The starting design is a 68-residue minibinder, two helices joined by an acidic loop, that lies along a largely helical surface of the flagellar protein FliJ from Listeria.

Target sequence: MSYQLENILQGIHKSLQEAIESGATSQVENLQFEKQVYEKRLMRLKLRTFLQGRVQQLVWKSQDQLNQEKHQFESWFQDMNHIENRLKLSFDSQTGEAIGHKLMHERNQVLRDYGDDYRALVKSIKIK

Starting binder sequence: DLEEEFEELAEAMKEAKELGRDFLEDDDDEDDEDDEIYDQLDQLEEYEDDMRALIRSYRRLRRLFGGR

The two are predicted to dock like this:
């Protein structure tokens, strides 16, 4: 595709030079317009190809990072359980138990929010 | 570091999105072949939004558990 457009443009360039040298003013105008059309098509093709490649690269890199992150999430969940146990052992009253429950609720909410965002990103980075 | 890697990816997605939009906005000639580019821009916007949300959630989580 790109090779064919480049060959067409090379032919137009040669024909334009010949028309200029022969003083064919009407032919020069036609060839200049045709040149602009094919130059625009070539530019669009190159940019489309570059963008498609860049998107593919970003998707693959993002998927790789998400796979590396998976185990960290499990580690943080285990850490939360240990923190809860330490808080329960540090308080010996209803006030201490209420503080522990509030802290665990807030931490569970943060872990849930992260899990939701992780799953949303995994869903969104799939190529259609 | 994971946060730094995701920030780099989010910025790269923003840059790719802006390049695609500049390409399409400077051109009045609508072509059927541009439909795939429009689809990719929609994907990139969704990717960037989701990546930045994940970065924010990761920062909150790191402060609570892993910010040592």
């Amino acid at each position: 595709m790109s090779y064919q457009l480049e060959n067409i443009l090379q032919g137009i360039h040669k024909s334009l030079q010949e028309a200029i040298e022969s003083g064919a003013t009407s032919q020069v105008e036609n060839l200049q317009f045709e040149k602009q059309v094919y130059e625009k098509r070539l530019m669009r093709l190159k940019l489309r190809t570059f963008l498609q490649g860049r998107v593919q690269q970003l998707v693959w890199k993002s998927q790789d990072q998400l796979n590396q992150e998976k185990h960290q999430f499990e580690s943080w969940f285990q850490d939360m359980n240990h923190i809860e146990n330490r808080l329960k052992l540090s308080f010996d009253s209803q006030t201490g138990e209420a503080i522990g429950h509030k802290l665990m609720h807030e931490r569970n909410q943060v872990l849930r929010d992260y899990g939701d965002d992780y799953r949303a990103l995994v869903k969104s980075i799939k190529i259609k | 570091d994971l946060e730094e890697e995701f920030e780099e990816l989010a910025e790269a997605m923003k840059e790719a999105k802006e390049l695609g939009r500049d390409f399409l906005e400077d051109d009045d000639d609508e072509d059927d072949e541009d439909d795939e580019i429009y689809d990719q821009l929609d994907q990139l916007e969704e990717y960037e939004d989701d990546m930045r949300a994940l970065i924010r959630s990761y920062r909150r989580l790191r402060r609570l558990f892993g910010g040592r």

All structures and binding effects here come from computation, and none is an experimental finding.

The binder's first helix runs along the target from E69 to L47, and its loop meets the target's basic K40, R44 and R48. The second helix travels back over target L51, V55, L121 and Y114, ending near W76 and M80. Replacements always refer to the binder, and each variant is compared with its parent sequence, the best design up to that point.

## Variant 1: D34T

Once D34T is in the sequence, predicted affinity is lower. The binder's loop aspartate forms salt bridges with target R44 and R48, which neutral threonine cannot do. Lost charge pairing may be the cause, but the variant has no reliable pose to inspect.

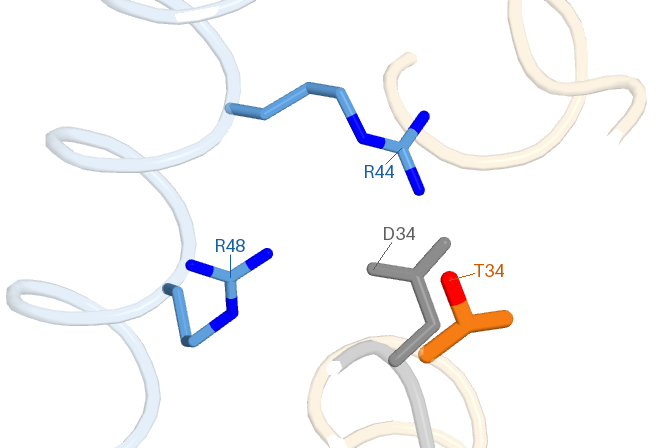
D34T near target R44 and R48, with the variant overlaid on the parent's pose, the old side chain gray, the new one orange and target residues blue. Throughout, dashed lines are the polar contacts of just the one model drawn; a bond that most other predictions lack is treated as absent in the text.

## Variant 2: Q40Y

Q40Y is predicted to improve binding greatly. The glutamine, in the second helix, rests against target Q52 and V55; tyrosine keeps both contacts and also reaches L51. Its broad ring probably covers this partly hydrophobic patch better. The loop also adjusts, with binder D29 gaining a salt bridge to target K40 and D34 losing its bridge to R48. Q40Y is carried forward.

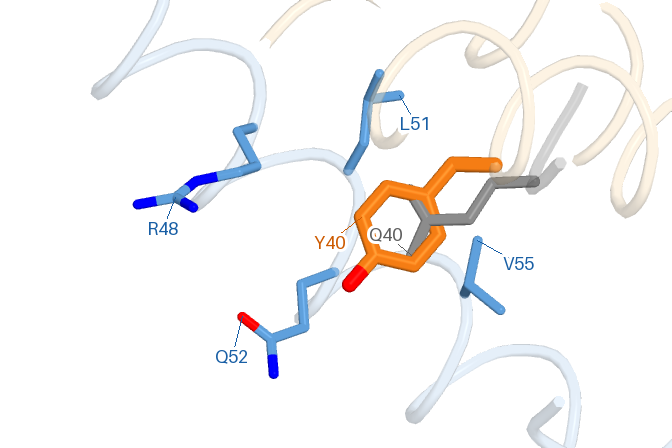
Q40Y beside target R48, L51, Q52 and V55.

## Variant 3: L19K, A53S, R68V

The variant with L19K, A53S and R68V is expected to associate with the target about as readily as the parent sequence. Lysine 19 lies against target F50 as leucine does, presumably through its aliphatic stem, and position 53 only grazes target D117 either way. Valine at the binder's C-terminus gives up arginine's hydrogen bond to target S75 and salt bridge to D79, with no evident net cost. The parent stays.

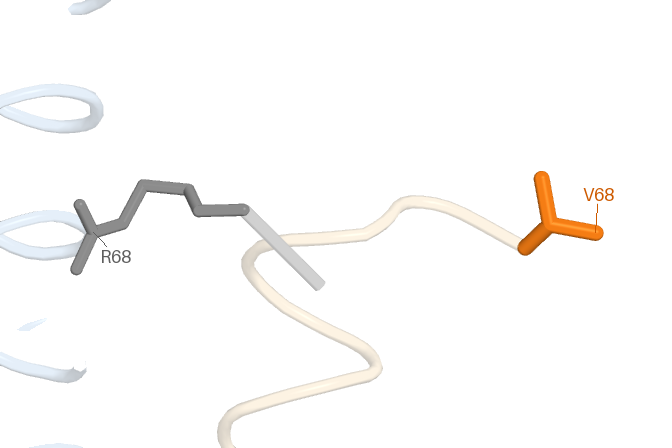
R68V, with the parent overlaid on the new pose and no target residue near enough to draw.

## Variant 4: E36K, L41F

With E36K and L41F, predicted affinity falls sharply, and no dependable pose emerges. In the parent's second helix, E36 pairs with target R48 and L41 touches target L51. Lysine could repel the arginine and phenylalanine could crowd the leucine, but the two effects cannot be separated. Neither replacement is kept.

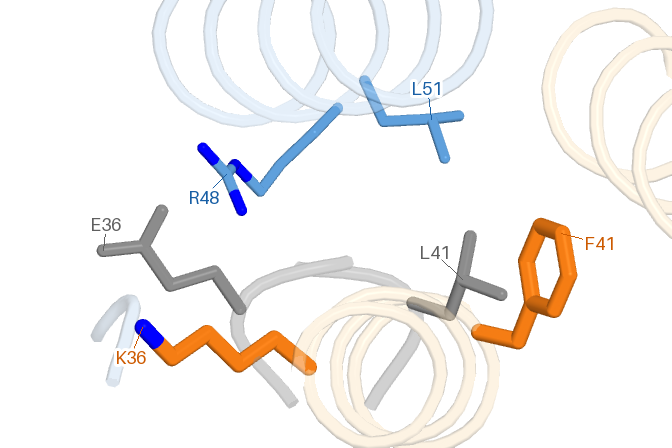
E36K and L41F with target R48 and L51.

## Variant 5: A12E

Once A12E is in place, computed affinity is much lower. The alanine, in the first helix, only brushes target R54 and L58, whereas glutamate packs against L58 and forms a salt bridge with K61. These local gains do not explain the result. Farther away, binder D29 loses its bonds to target K40 and R44, and L41 leaves target L51, so the overall fit may have shifted. The parent is unchanged.

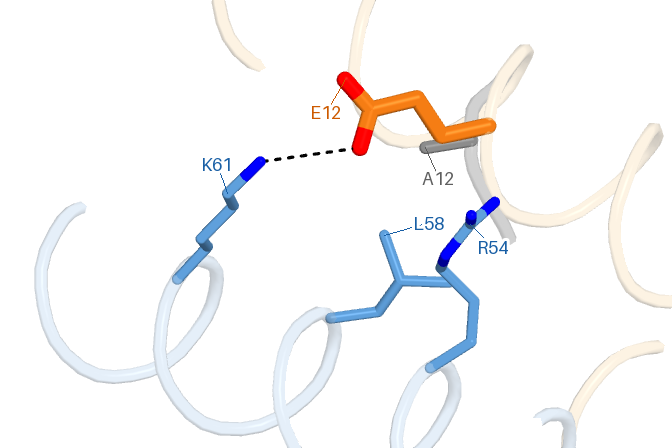
A12E among target R54, L58 and K61.

## Variant 6: F6M, E25D, R68N

Together, F6M, E25D and R68N are predicted to weaken binding severely. In the parent, F6 lies on target Q65 and L66, E25 has no lasting target contact, and R68 bonds to target S75 and D79. The variant cannot be placed with confidence, so the responsible change is unknown, and all three are dropped.

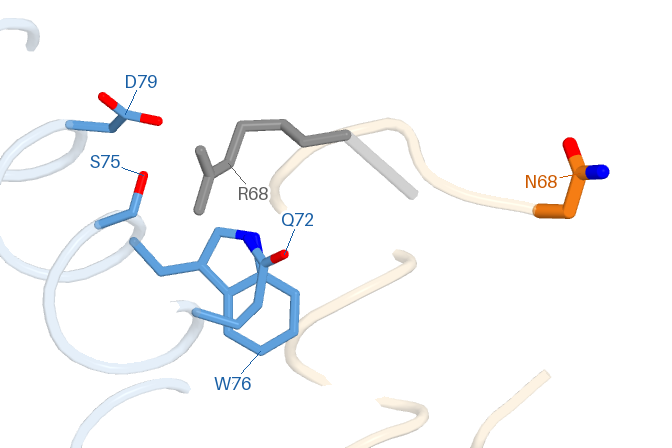
R68N near target Q72, S75, W76 and D79, with the variant overlaid on the parent's pose.

## Variant 7: E33D

The E33D variant is predicted to associate less readily than the parent sequence. The loop glutamate has no steady partner here, while the shorter aspartate bridges to target R48. However, binder Y40 loses target V55, and binder Q43 and E46 lose target K128. The new bridge may come at the expense of the second helix's seating. E33 is retained.

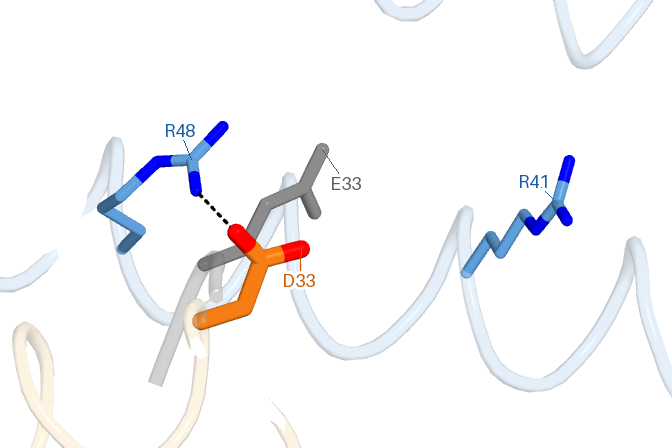
E33D with target R41 and R48.

## Variant 8: E5R

With E5R, affinity is expected to drop steeply. Both side chains touch target Q65 from the first helix, and arginine adds a hydrogen bond, so the local contacts offer no explanation. At the distant loop, binder D27 and D29 lose their salt bridges to target K40, although D34 regains R48. The replacement is not kept.

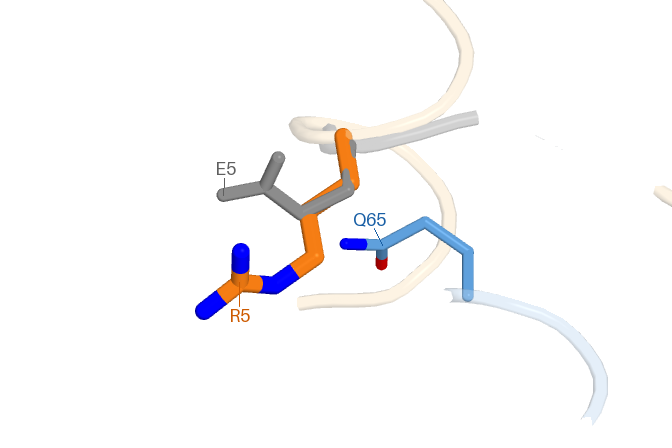
E5R beside target Q65.

## Variant 9: R68Y

Once R68Y is introduced, predicted affinity is far lower. The terminal arginine's bonds to target S75 and D79 disappear, and tyrosine finds no stable partner. Valine loses the same bonds in variant 3 without a net penalty, so their loss is an incomplete explanation. R68 remains.

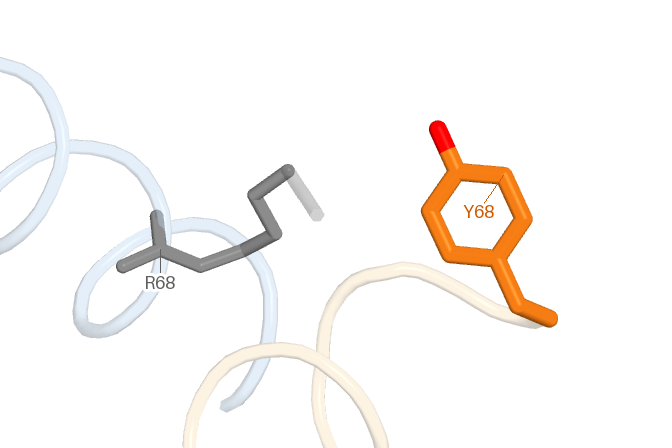
R68Y, with the parent overlaid on the new pose and no target residue within drawing range.

## Variant 10: M13Q, R60E, F65M

The combination of M13Q, R60E and F65M greatly weakens modelled binding and leaves no trustworthy pose. In the parent, M13 covers target L58, R60 pairs with target D113, and F65 sits on target W76 and M80. Added polarity, a reversed charge facing an aspartate and a lost aromatic ring could each contribute. None is carried forward.

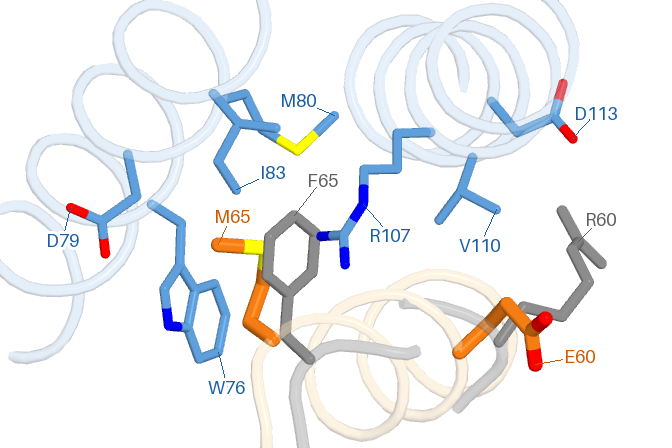
R60E and F65M with target W76, D79, M80, I83, R107, V110 and D113.

## Variant 11: M13I, I37L, D50N

The variant with M13I, I37L and D50N is expected to associate far less readily than the parent sequence. Isoleucine 13 still meets target L58, while leucine 37 keeps target R48 but loses L47. Asparagine 50 retains target L121 and S124 and adds a hydrogen bond to the backbone of A120. Binder L41 also loses target L51. Poorer hydrophobic packing is plausible, though no single replacement can be blamed, and the parent stands.

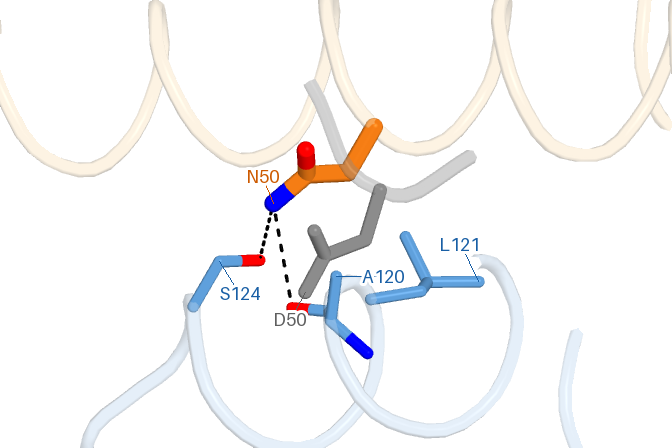
D50N beside target A120, L121 and S124.

## Variant 12: A12E, Y47M

With A12E and Y47M, predicted affinity increases. Glutamate 12 now bridges to both target R54 and K61 and packs on L58. In the second helix, methionine 47 gives up tyrosine's hydrogen bond to the backbone of target K126, keeps V59, S124 and I125, and adds L58. Binder Q43 takes over the backbone bond.

A12E alone fares badly on this same parent, so adding Y47M makes the difference, although its effect without A12E is untested. Flexible methionine may let both binder helices settle around target L58. Both replacements are carried forward.

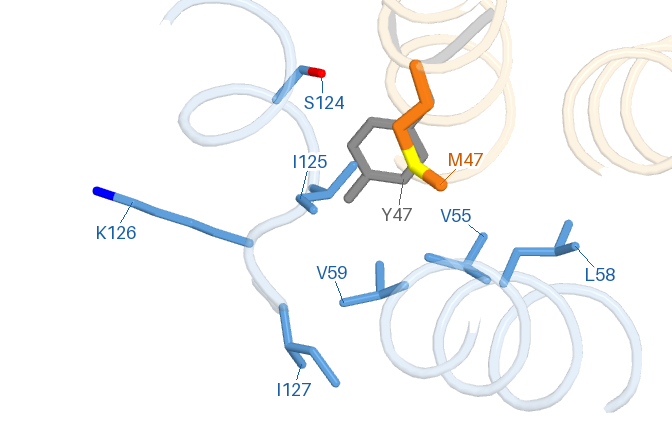
Y47M among target V55, L58, V59, S124, I125, K126 and I127.

## Variant 13: D26A, D27N, D29E

Once D26A, D27N and D29E are in the sequence, computed affinity is essentially unchanged. Position 26, ending the first helix, has no steady target contact before or after. In the loop, position 27 trades its contact with target K40 for a backbone hydrogen bond to R44, and the previously unengaged position 29 gains one too. Binder D34 also bridges to R44, suggesting that the loop has alternative ways to hold on. The parent is retained.

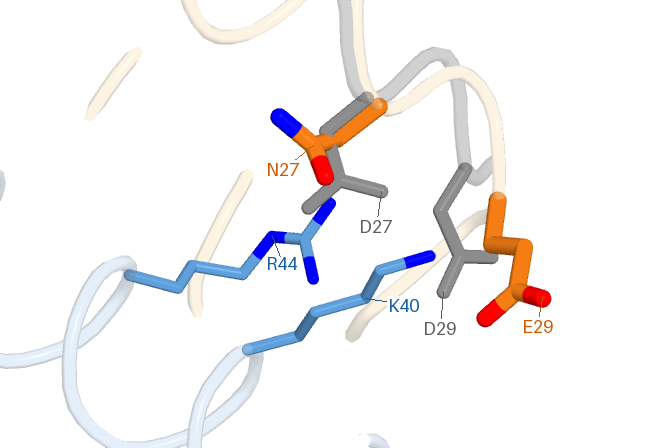
D27N and D29E near target K40 and R44.

## Variant 14: F6M, L19F, L61A

F6M, L19F and L61A together are predicted to improve binding. In the first helix, methionine 6 keeps target Q65 and exchanges L66 for E69, while phenylalanine 19 spans target L47 as well as F50. In the second, alanine 61 keeps target W76 but loses V110, L111 and Y114. The larger ring may add useful packing, and alanine may relieve crowding, but neither effect is isolated. All three are carried forward, including F6M, which also appears in the unfavorable variant 6.

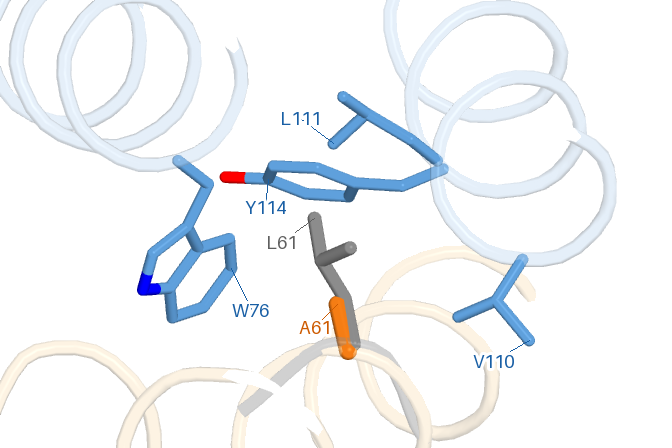
L61A with target W76, V110, L111 and Y114.

## Variant 15: E5R, D27N, D29E

The variant with E5R, D27N and D29E is modelled to associate about as readily as the parent sequence. Where glutamate 5 only skims target Q65 and Q68, arginine packs on Q65 and bridges to D64. Positions 27 and 29 lose their bonds to target K40 and R44. Gains and losses may cancel, and the contrast with variant 8 suggests that the effect of E5R depends on the surrounding sequence. The parent stays.

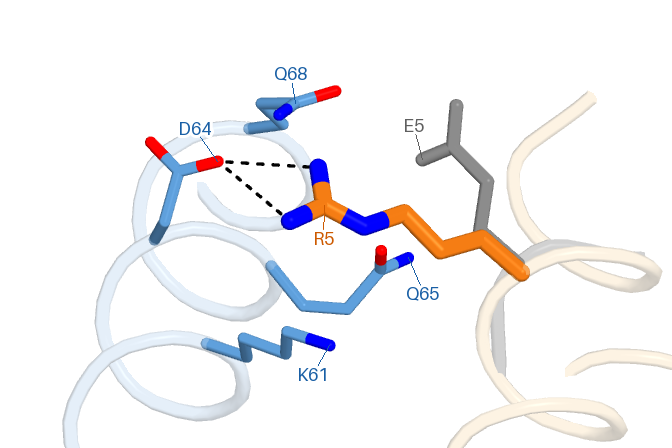
E5R near target K61, D64, Q65 and Q68.

## Variant 16: F19I, S57Y, A61V

With F19I, S57Y and A61V, predicted affinity decreases sharply. Isoleucine 19 keeps target F50 but loses L47. Tyrosine 57 exchanges serine's hydrogen bond to target D117 for one to the backbone of Y114, and valine 61 touches target F73 as well as W76. Binder M51 and Y58 lose target L121 and Y114, respectively, so the added bulk may displace the second helix. These replacements are not kept.

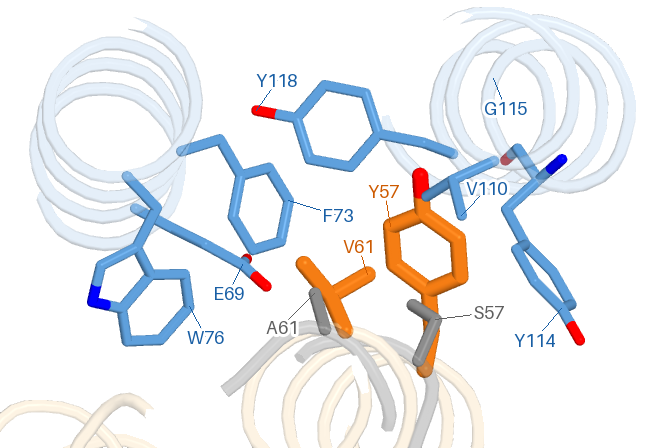
S57Y and A61V with target E69, F73, W76, V110, Y114, G115 and Y118.

## What the target asks of a binder

The best design is variant 14, which carries F6M, A12E, L19F, Q40Y, Y47M and L61A. It has a confidently modelled interface and is predicted to bind far better than the starting design.

Final binder sequence: DLEEEMEELAEEMKEAKEFGRDFLEDDDDEDDEDDEIYDYLDQLEEMEDDMRALIRSYRRARRLFGGR

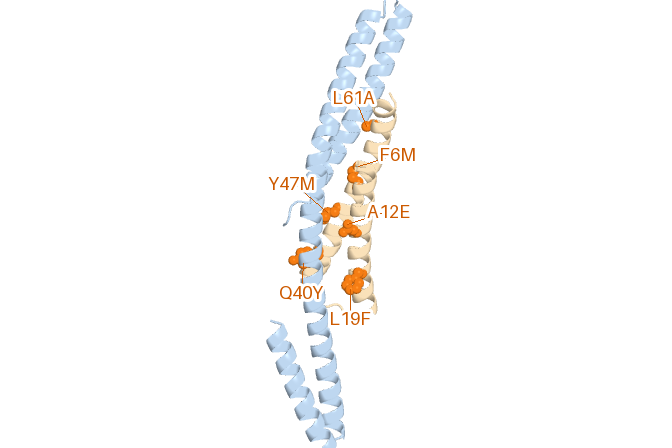
The final complex, with the target pale blue, the binder pale orange and side chains that differ from the start shown as orange spheres.

The predictions favor broad hydrophobic coverage along the target's helices. The clearest case is tyrosine at binder position 40, over target L51, Q52 and V55. Methionine 47 on target L58 and V59 is favored together with glutamate 12 between target R54 and K61. Phenylalanine 19 over target L47 and F50, methionine 6 by Q65 and alanine 61 by W76 are supported only as a group.

The best model also keeps binder L54, Y58 and F65 along target Y114, W76 and M80, with S57 bonded to target D117 and R60 to D113. Acidic residues at binder positions 34 and 36 suit target R44 and R48, while positions 27 and 29 appear more tolerant.

Taken singly, D34T, E33D, R68Y, A12E and E5R are all disfavored on the parents tested. The predictions also caution against combinations that place like charges opposite target R48 or D113, or add bulk at both 57 and 61. An extra salt bridge or hydrogen bond is not enough to favor a replacement, which has to be judged by the fit of the whole interface.